Substitutions in a minibinder against an Odoribacter DUF4268 protein

The target was the DUF4268 domain-containing protein from Odoribacter.

Target sequence: MWSKEEAKELKINFWNGFKRYCSKHKIYRKWVLTGVKIKSTQLKFYADEQKALVLFQIDHKNDLRRYEIYECFQSYRKLMAADCGEDLHWDEDYLGMGERPLSVIYFELKDVNLYHPADWDKIYAFFAEKMPLLEQAYWEYRDLINERIKNS

Starting minibinder: MTEEEFNENLAELKELFADYKEDNGYDSNEEAFAAFAESMSDQFAGTDGIKLLAALEEYLKSQ

Modelled complex:
């Protein structure tokens, strides 16, 4: 059982370690998040005691608006699945990151724990493998999705 | 991270926050920042990310 302070330090070290992993493997992307230009949408990494994710996260306090934006992504679901692979998952009301539901389009690495440093290289490799797929999908579909959101 | 890189990243983060506040319909920076920080908290838990979020919060309080 980790103290609150020990858990916080491990989480800091985990994310610093990912930056070092990227440098070591000549991944020159910044901490990935800059430039996502779709309403209420973030492209991000996530990890906890049970899993790691690479995802589009749609977050809006009005559930109806969140669903509308999610549906605009769904118009391209088959094309995105063909580009990203069959292990890309879609969930309109995902609760795996907390109590507040989010609409998510995600890759998942199960049975890893960010508080177990022995898992870190596996998680980093998963991040580095999957994020480029979602980045490419973002650039390919951004304008199409935004046009649908504008008309929604 | 260099001071130049930090300032560029902070400028981008300010823009992302402004879009988030507007897109989600928040009326106040305080409410919006709490939600934004929670939404982004995992990947901003590294040393540079913590500094960036702290700088964003300080900027918003000065507005």
């Amino acid at each position: 059982m980790w103290s609150k302070e020990e858990a916080k330090e491990l989480k800091i070290n985990f994310w610093n370690g990912f930056k070092r992993y990227c440098s070591k493997h000549k991944i020159y992307r910044k901490w990935v998040l800059t430039g996502v230009k779709i309403k209420s949408t973030q492209l991000k990494f996530y990890a906890d005691e049970q899993k790691a994710l690479v995802l589009f996260q749609i977050d809006h306090k009005n559930d109806l608006r969140r669903y509308e934006i999610y549906e605009c992504f769904q118009s391209y679901r088959k094309l995105m699945a063909a580009d990203c692979g069959e292990d890309l998952h879609w969930d309109e009301d995902y609760l795996g990151m907390g109590e507040r539901p989010l609409s998510v389009i995600y890759f998942e690495l199960k049975d890893v724990n960010l508080y177990h440093p022995a898992d870190w290289d596996k998680i980093y490799a998963f991040f580095a493998e999957k994020m480029p797929l979602l980045e490419q999908a973002y650039w390919e579909y951004r304008d199409l999705i935004n046009e649908r959101i504008k008309n929604s | 991270m260099t001071e130049e890189e930090f300032n560029e990243n902070l400028a981008e983060l300010k823009e992302l926050f402004a879009d988030y506040k507007e897109d989600n319909g928040y009326d106040s920076n305080e409410e919006a920042f709490a939600a934004f920080a929670e939404s982004m908290s995992d990947q901003f838990a590294g040393t540079d990310g913590i500094k960036l979020l702290a700088a964003l919060e300080e900027y918003l309080k000065s507005q």

All structures and binding effects described here were predicted computationally, and none was measured.

The first mutant, N24Q, was predicted to bind more tightly than the starting design. Asn24, in the binder's first helix, had only grazed the target loop around His60. Gln24 rested against His60 and hydrogen-bonded to the target backbone at Asp59 and Lys61, probably because the extra methylene brought its amide within reach. This mutant became the template for further substitutions.

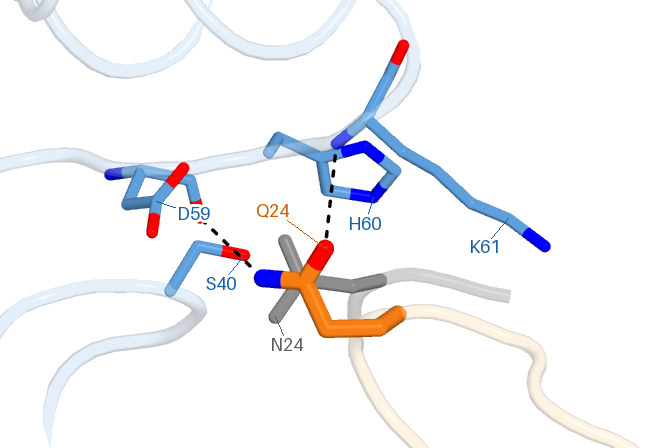
N24Q beside target Ser40, Asp59, His60 and Lys61, with the old side chain in gray, the new one in orange and target residues in blue. Throughout, dashed lines are the polar contacts of just the one model drawn; the discussion ignores those that don't recur across predictions.

Together, E12R, D23N and A45P were predicted to impair binding severely. In helix 1, Arg12 gave up a salt bridge to target Lys30, and Asn23 lost a hydrogen bond to the backbone of target Ser40. In helix 2, Pro45 lost alanine's packing against target Lys11 and Trp15. Binder Glu8 took over the Lys30 bridge, but Gln24 lost its backbone bonds. The template was kept.

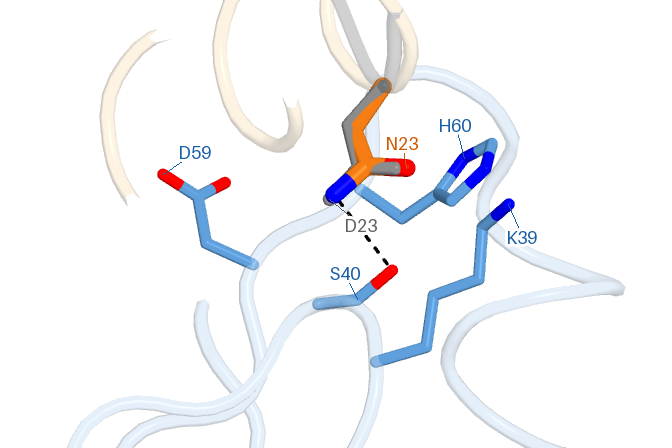
D23N near target Lys39, Ser40, Asp59 and His60, with the old binder laid onto the new pose.

The mutant combining M1Y, L16M and M40Y was computed to be unfavorable and was dropped. Binder residue 1 stayed peripheral, while residues 16 and 40 still met target Gly35 and Gln42, respectively. Binder Leu13 came away from target Leu33, a possible hydrophobic cost that could not be assigned to any one substitution.

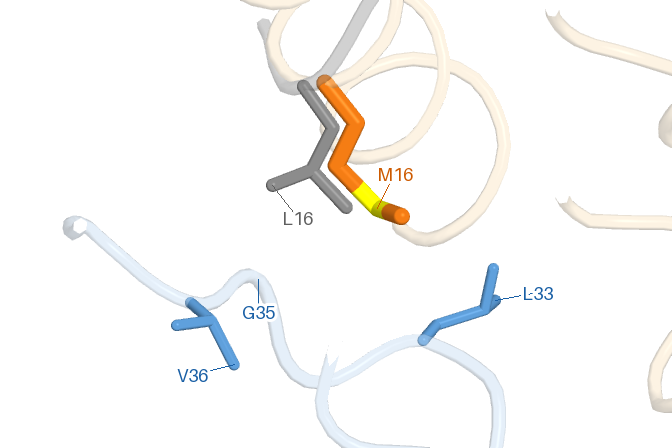
L16M beside target Leu33, Gly35 and Val36.

With D19Q, Y20K and D42Y, the binder was predicted to bind far more weakly. Replacing the two aspartates removed salt bridges to target Lys37 and Lys11. Binder Tyr42 settled among target residues including Trp15, Phe18 and Trp31, and binder Lys20 bonded to the target backbone, but binder Leu13, Asp23 and Gln24 all lost contacts. The new interactions may have pulled helix 1 out of place.

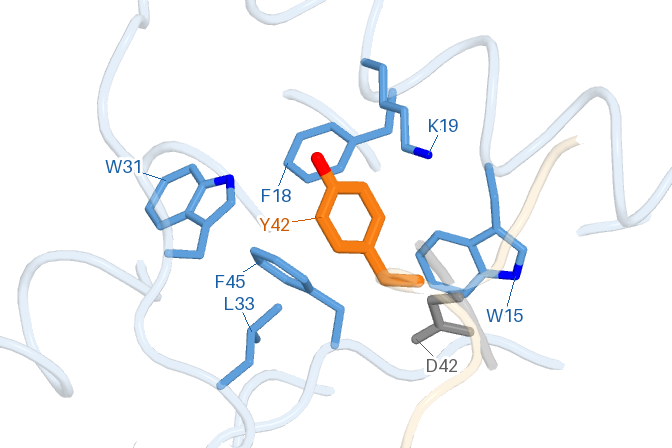
D42Y among target Trp15, Phe18, Trp31 and Phe45, with the old binder laid onto the new pose.

L16I, D23L and D48P were predicted to diminish binding greatly. The complex could not be modelled reliably, so the new contacts were unknown. In the template, Asp23 had bonded to the backbone of target Ser40, and Asp48 had paired with target Lys19. Neither replacement offered that chemistry, and proline may also have disturbed helix 3.

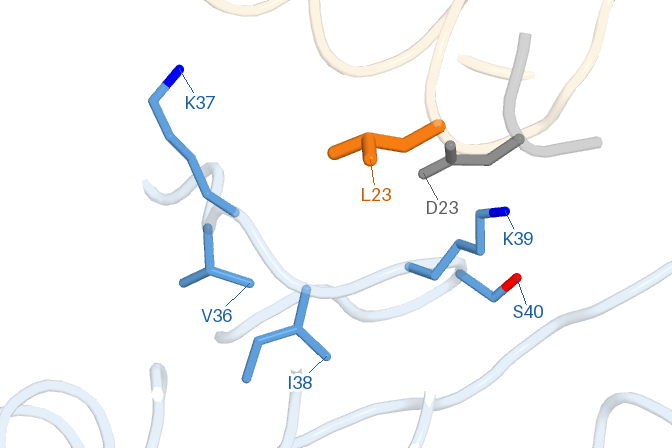
D23L beside the target stretch from Val36 to Ser40.

Q43F alone was predicted to impair binding. Gln43, in helix 2, had lain against target Trp15 and Lys44 and hydrogen-bonded to the backbone of target Phe45. The phenyl ring instead met target Val32 and Leu33. In this template, that hydrophobic contact apparently did not repay what was lost, and the glutamine stayed.

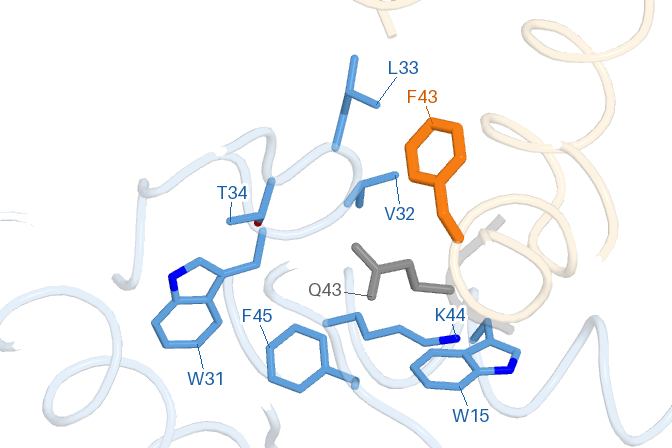
Q43F among target Trp15, Val32, Leu33, Lys44 and Phe45.

The combination of M1W, S39Q and F44K was computed to be strongly unfavorable. Binder Trp1 reached target Val32, and Gln39 added hydrogen bonds to target Gln42 and Asp59, but position 44 lost its packing against target Leu33. Trading an aromatic ring for a charge beside this hydrophobic patch may have outweighed the gains, although F44K was not tested alone.

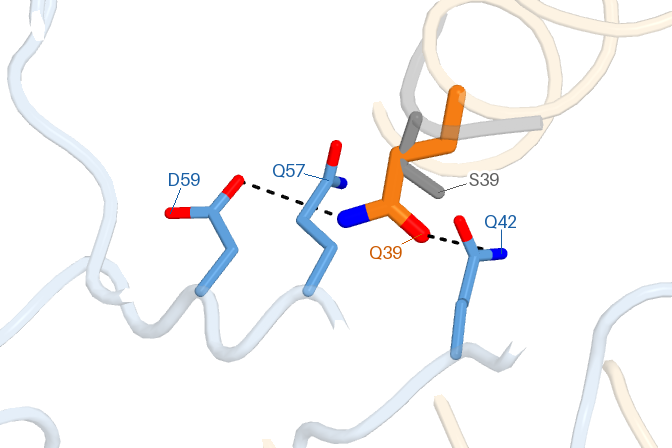
S39Q beside target Gln42, Gln57 and Asp59.

The mutant carrying Q43F, A45P and T47P was predicted to bind much more weakly, and no dependable placement on the target emerged. Template Thr47 had bonded to target Asn16 through both backbone and side chain. Proline has neither a backbone NH nor a hydroxyl, and two prolines so close together may have distorted the junction of helices 2 and 3.

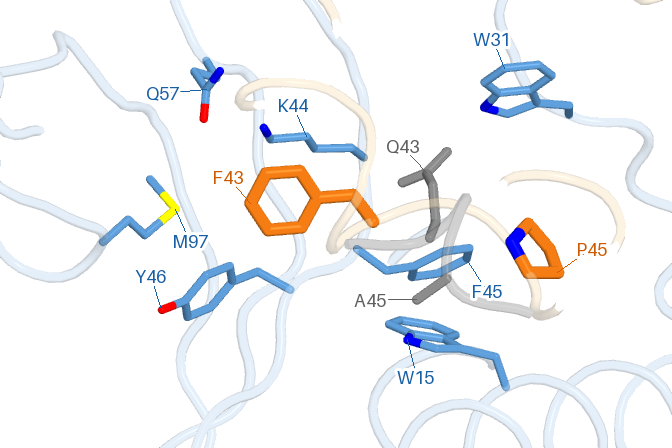
Q43F and A45P near target Trp15, Lys44, Phe45 and Tyr46.

Q24L was predicted to diminish binding sharply. Leucine could not reproduce glutamine's hydrogen bonds to the target backbone at Asp59 and Lys61, and it hardly reached His60. Taken with the earlier asparagine, this suggested that the position needed both length and a polar tip.

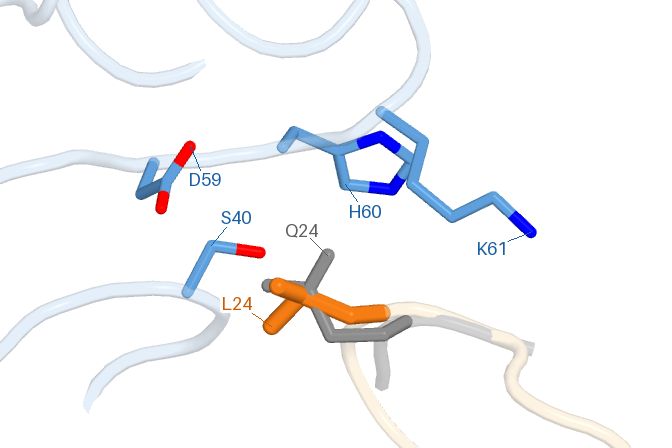
Q24L beside target Ser40, Asp59, His60 and Lys61.

Together, M40Y, D42E and T47S were predicted to improve binding. Binder Asp42 had paired with target Lys11, whereas the longer Glu42 paired with target Lys44 and lay against Trp15 and Tyr46. Binder Tyr40 kept the contact with target Gln42, and Ser47 preserved the bonds to target Asn16. Binder Asp23 and Ser39 also gained hydrogen bonds. Glutamate's reach was a plausible cause, though not an isolated one. All three substitutions entered the template.

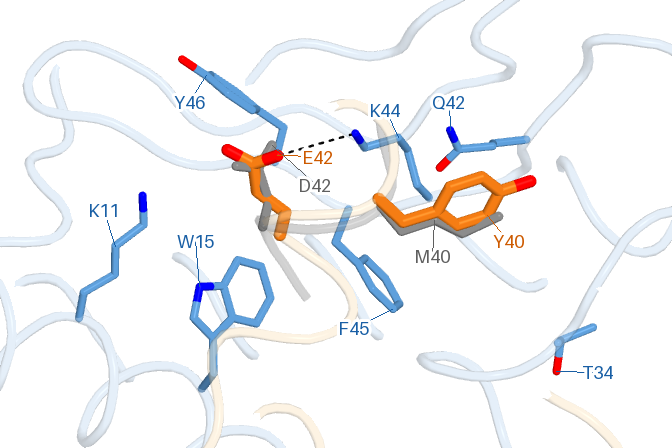
D42E and M40Y near target Lys11, Trp15, Gln42, Lys44 and Tyr46.

Q24N, E42D and A55G were computed to be highly unfavorable against this template. Binder Asn24 lost the bonds to the target backbone, and Asp42 switched from target Lys44 back to Lys11. Position 55 made no lasting contact with either residue, though glycine may have loosened helix 3.

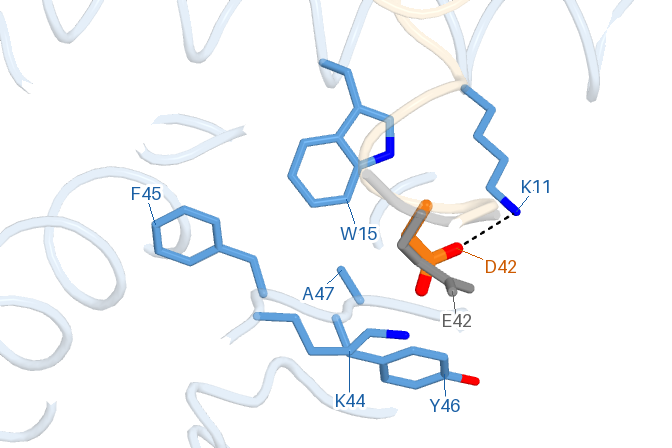
E42D beside target Lys11, Trp15 and Lys44 through Ala47.

With D19E, E42D and D48E, the binder was predicted to bind more weakly, although every charge was conserved. Glu19 gained a salt bridge to target Lys37, and Glu48 kept the one to target Lys19. Binder Asp42 again left target Lys44 for Lys11, consistent with a preference for the longer acid there.

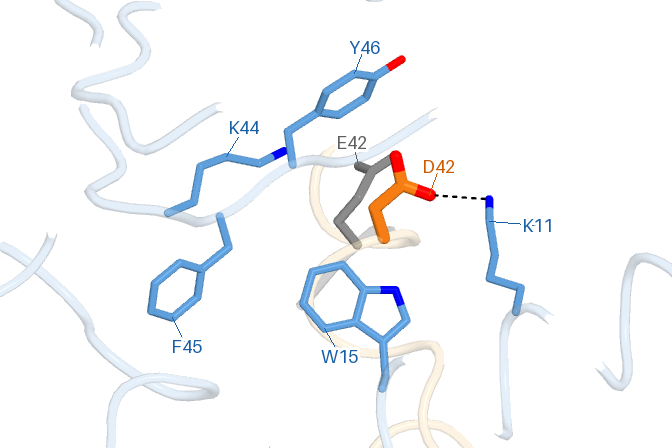
E42D beside target Lys11, Trp15, Lys44, Phe45 and Tyr46.

E12N, G25N and A45K were predicted to impair binding heavily. Binder Asn25 made a backbone hydrogen bond to target Lys61, but Asn12 lost the salt bridge to target Lys30, and Lys45 brought a positive charge close to target Lys11. Both charge changes probably suited this lysine-rich surface poorly.

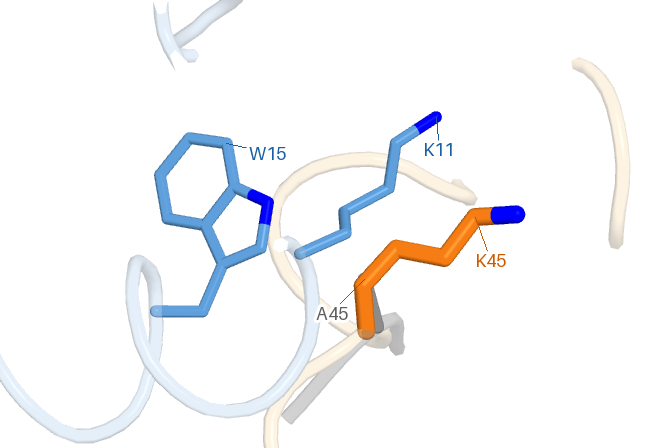
A45K beside target Lys11 and Trp15.

N9D was predicted to leave binding about unchanged. In helix 1, a hydrogen bond to target Lys30 became a salt bridge, and contact with target Leu33 persisted. The cost of stripping water from the charges may have offset their attraction. The template kept Asn9.

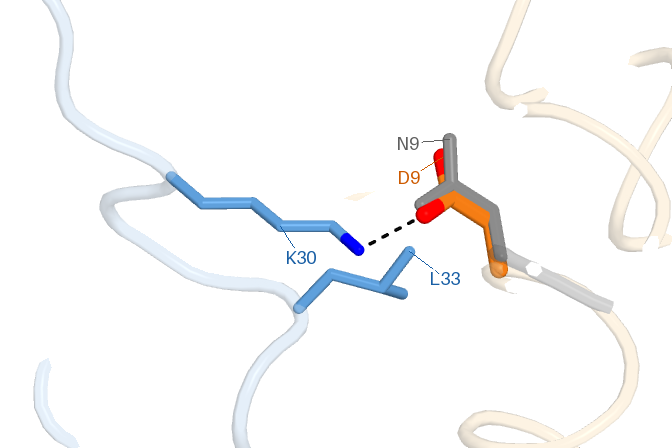
N9D beside target Lys30 and Leu33.

N9D combined with F33L and Q43F was predicted to boost binding, and this mutant became the template. Binder Asp9 paired with target Lys30, while the new leucine in helix 2 stayed off the interface. Binder Phe43 covered target Val32 and Leu33, binder Leu16 joined that patch, and Ser39 bonded to target Gln57. Unlike in the earlier Q43F mutant, the glutamine being replaced bonded only to target Gln42, so it may have been cheaper to lose. An indirect contribution from F33L was also possible.

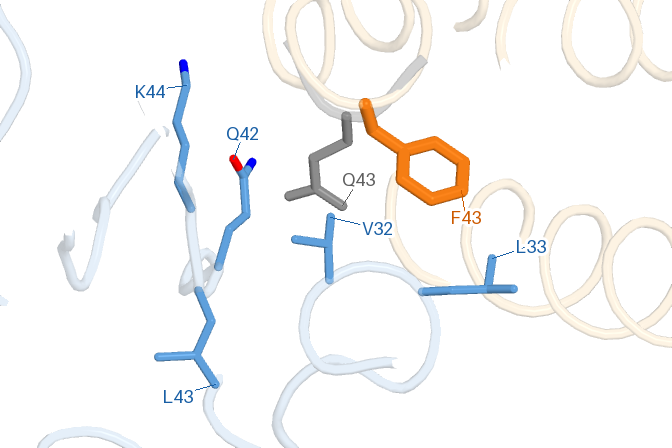
Q43F among target Val32, Leu33, Gln42, Leu43 and Lys44.

The mutant with L16I, E42R and I50L was predicted to bind far more weakly. Binder Arg42 reached target Met97 but put a like charge beside target Lys44, where there had been a salt bridge. Binder residues 13 and 16 both left target Leu33, while Leu50 kept the contact with target Ile12. Repulsion and lost packing were the likely costs.

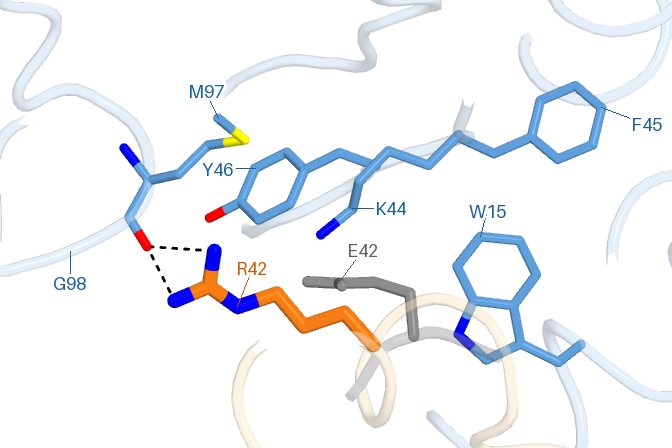
E42R near target Trp15, Lys44, Tyr46 and Met97.

E12Y, L13F and D19N, all in helix 1, were computed to be very unfavorable. Tyr12 lost the salt bridge to target Lys30, and binder positions 9, 12, 13 and 16 all came off target Leu33. Position 19 had little contact to lose. The two aromatic rings may have been too bulky for this face of the helix.

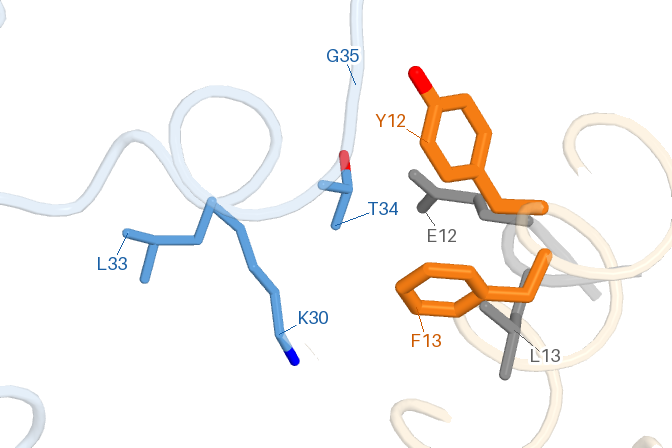
E12Y and L13F near target Lys30, Leu33, Thr34 and Gly35.

D9E was predicted to diminish binding greatly. Glutamate kept the salt bridge to target Lys30, but it no longer touched target Leu33, and neither did binder Glu12 or Leu16. Accommodating the longer side chain may have shifted helix 1 off that hydrophobic contact, and the template kept Asp9.

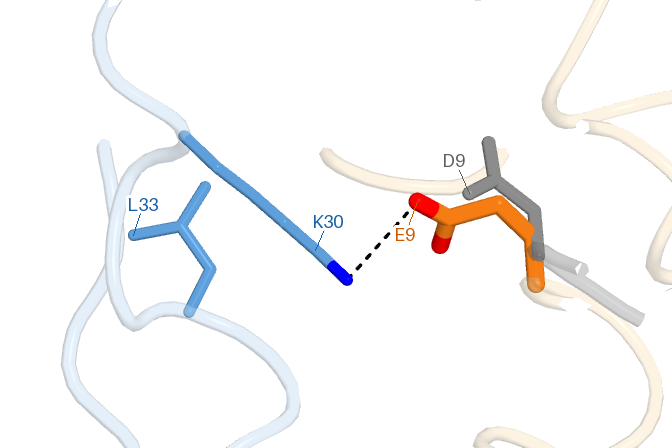
D9E beside target Lys30 and Leu33.

The best design carried N9D, N24Q, F33L, M40Y, D42E, Q43F and T47S. It was predicted to bind far more tightly than the starting design, with a confidently modelled interface.

Final sequence: MTEEEFNEDLAELKELFADYKEDQGYDSNEEALAAFAESYSEFFAGSDGIKLLAALEEYLKSQ

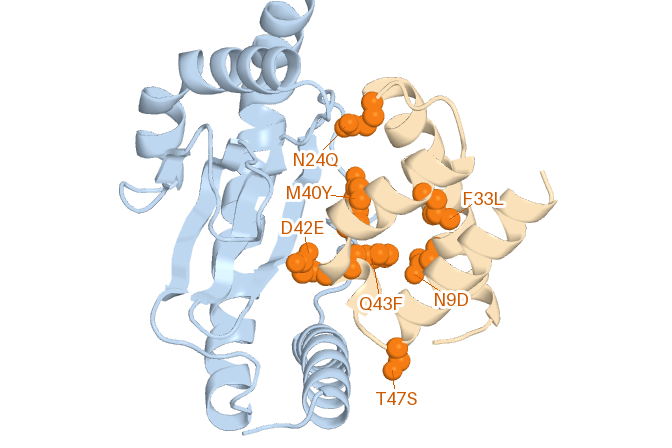
The final complex, with the target in pale blue, the binder in pale orange and side chains that differ from the start as orange spheres.

Overall, the predictions favored a binder that covered the target's Val32 and Leu33 patch with Leu13, Leu16, Tyr40 and Phe43, although Phe43 was accepted only alongside other changes. They favored acids facing the target's lysines: Asp9 and Glu12 at Lys30, Glu42 at Lys44, and Asp48 at Lys19. Length appeared to matter as well as charge, with a short side chain preferred at position 9 and the longer acid at 42.

The clearest single preference was for binder Gln24, whose amide reached the target backbone around His60. Binder Asp23 and the small hydroxyl residues at 39 and 47 supplied further hydrogen bonds, while Ala45 and Ile50 gave nonpolar contact with target Trp15 and Ile12. The predictions disfavored leucine at 24 and glutamate at 9. On the less direct evidence of combined substitutions, they also disfavored positive charges at binder positions 12, 42, 44 and 45, aromatic rings at 12 and 13, and prolines near the start of helix 3.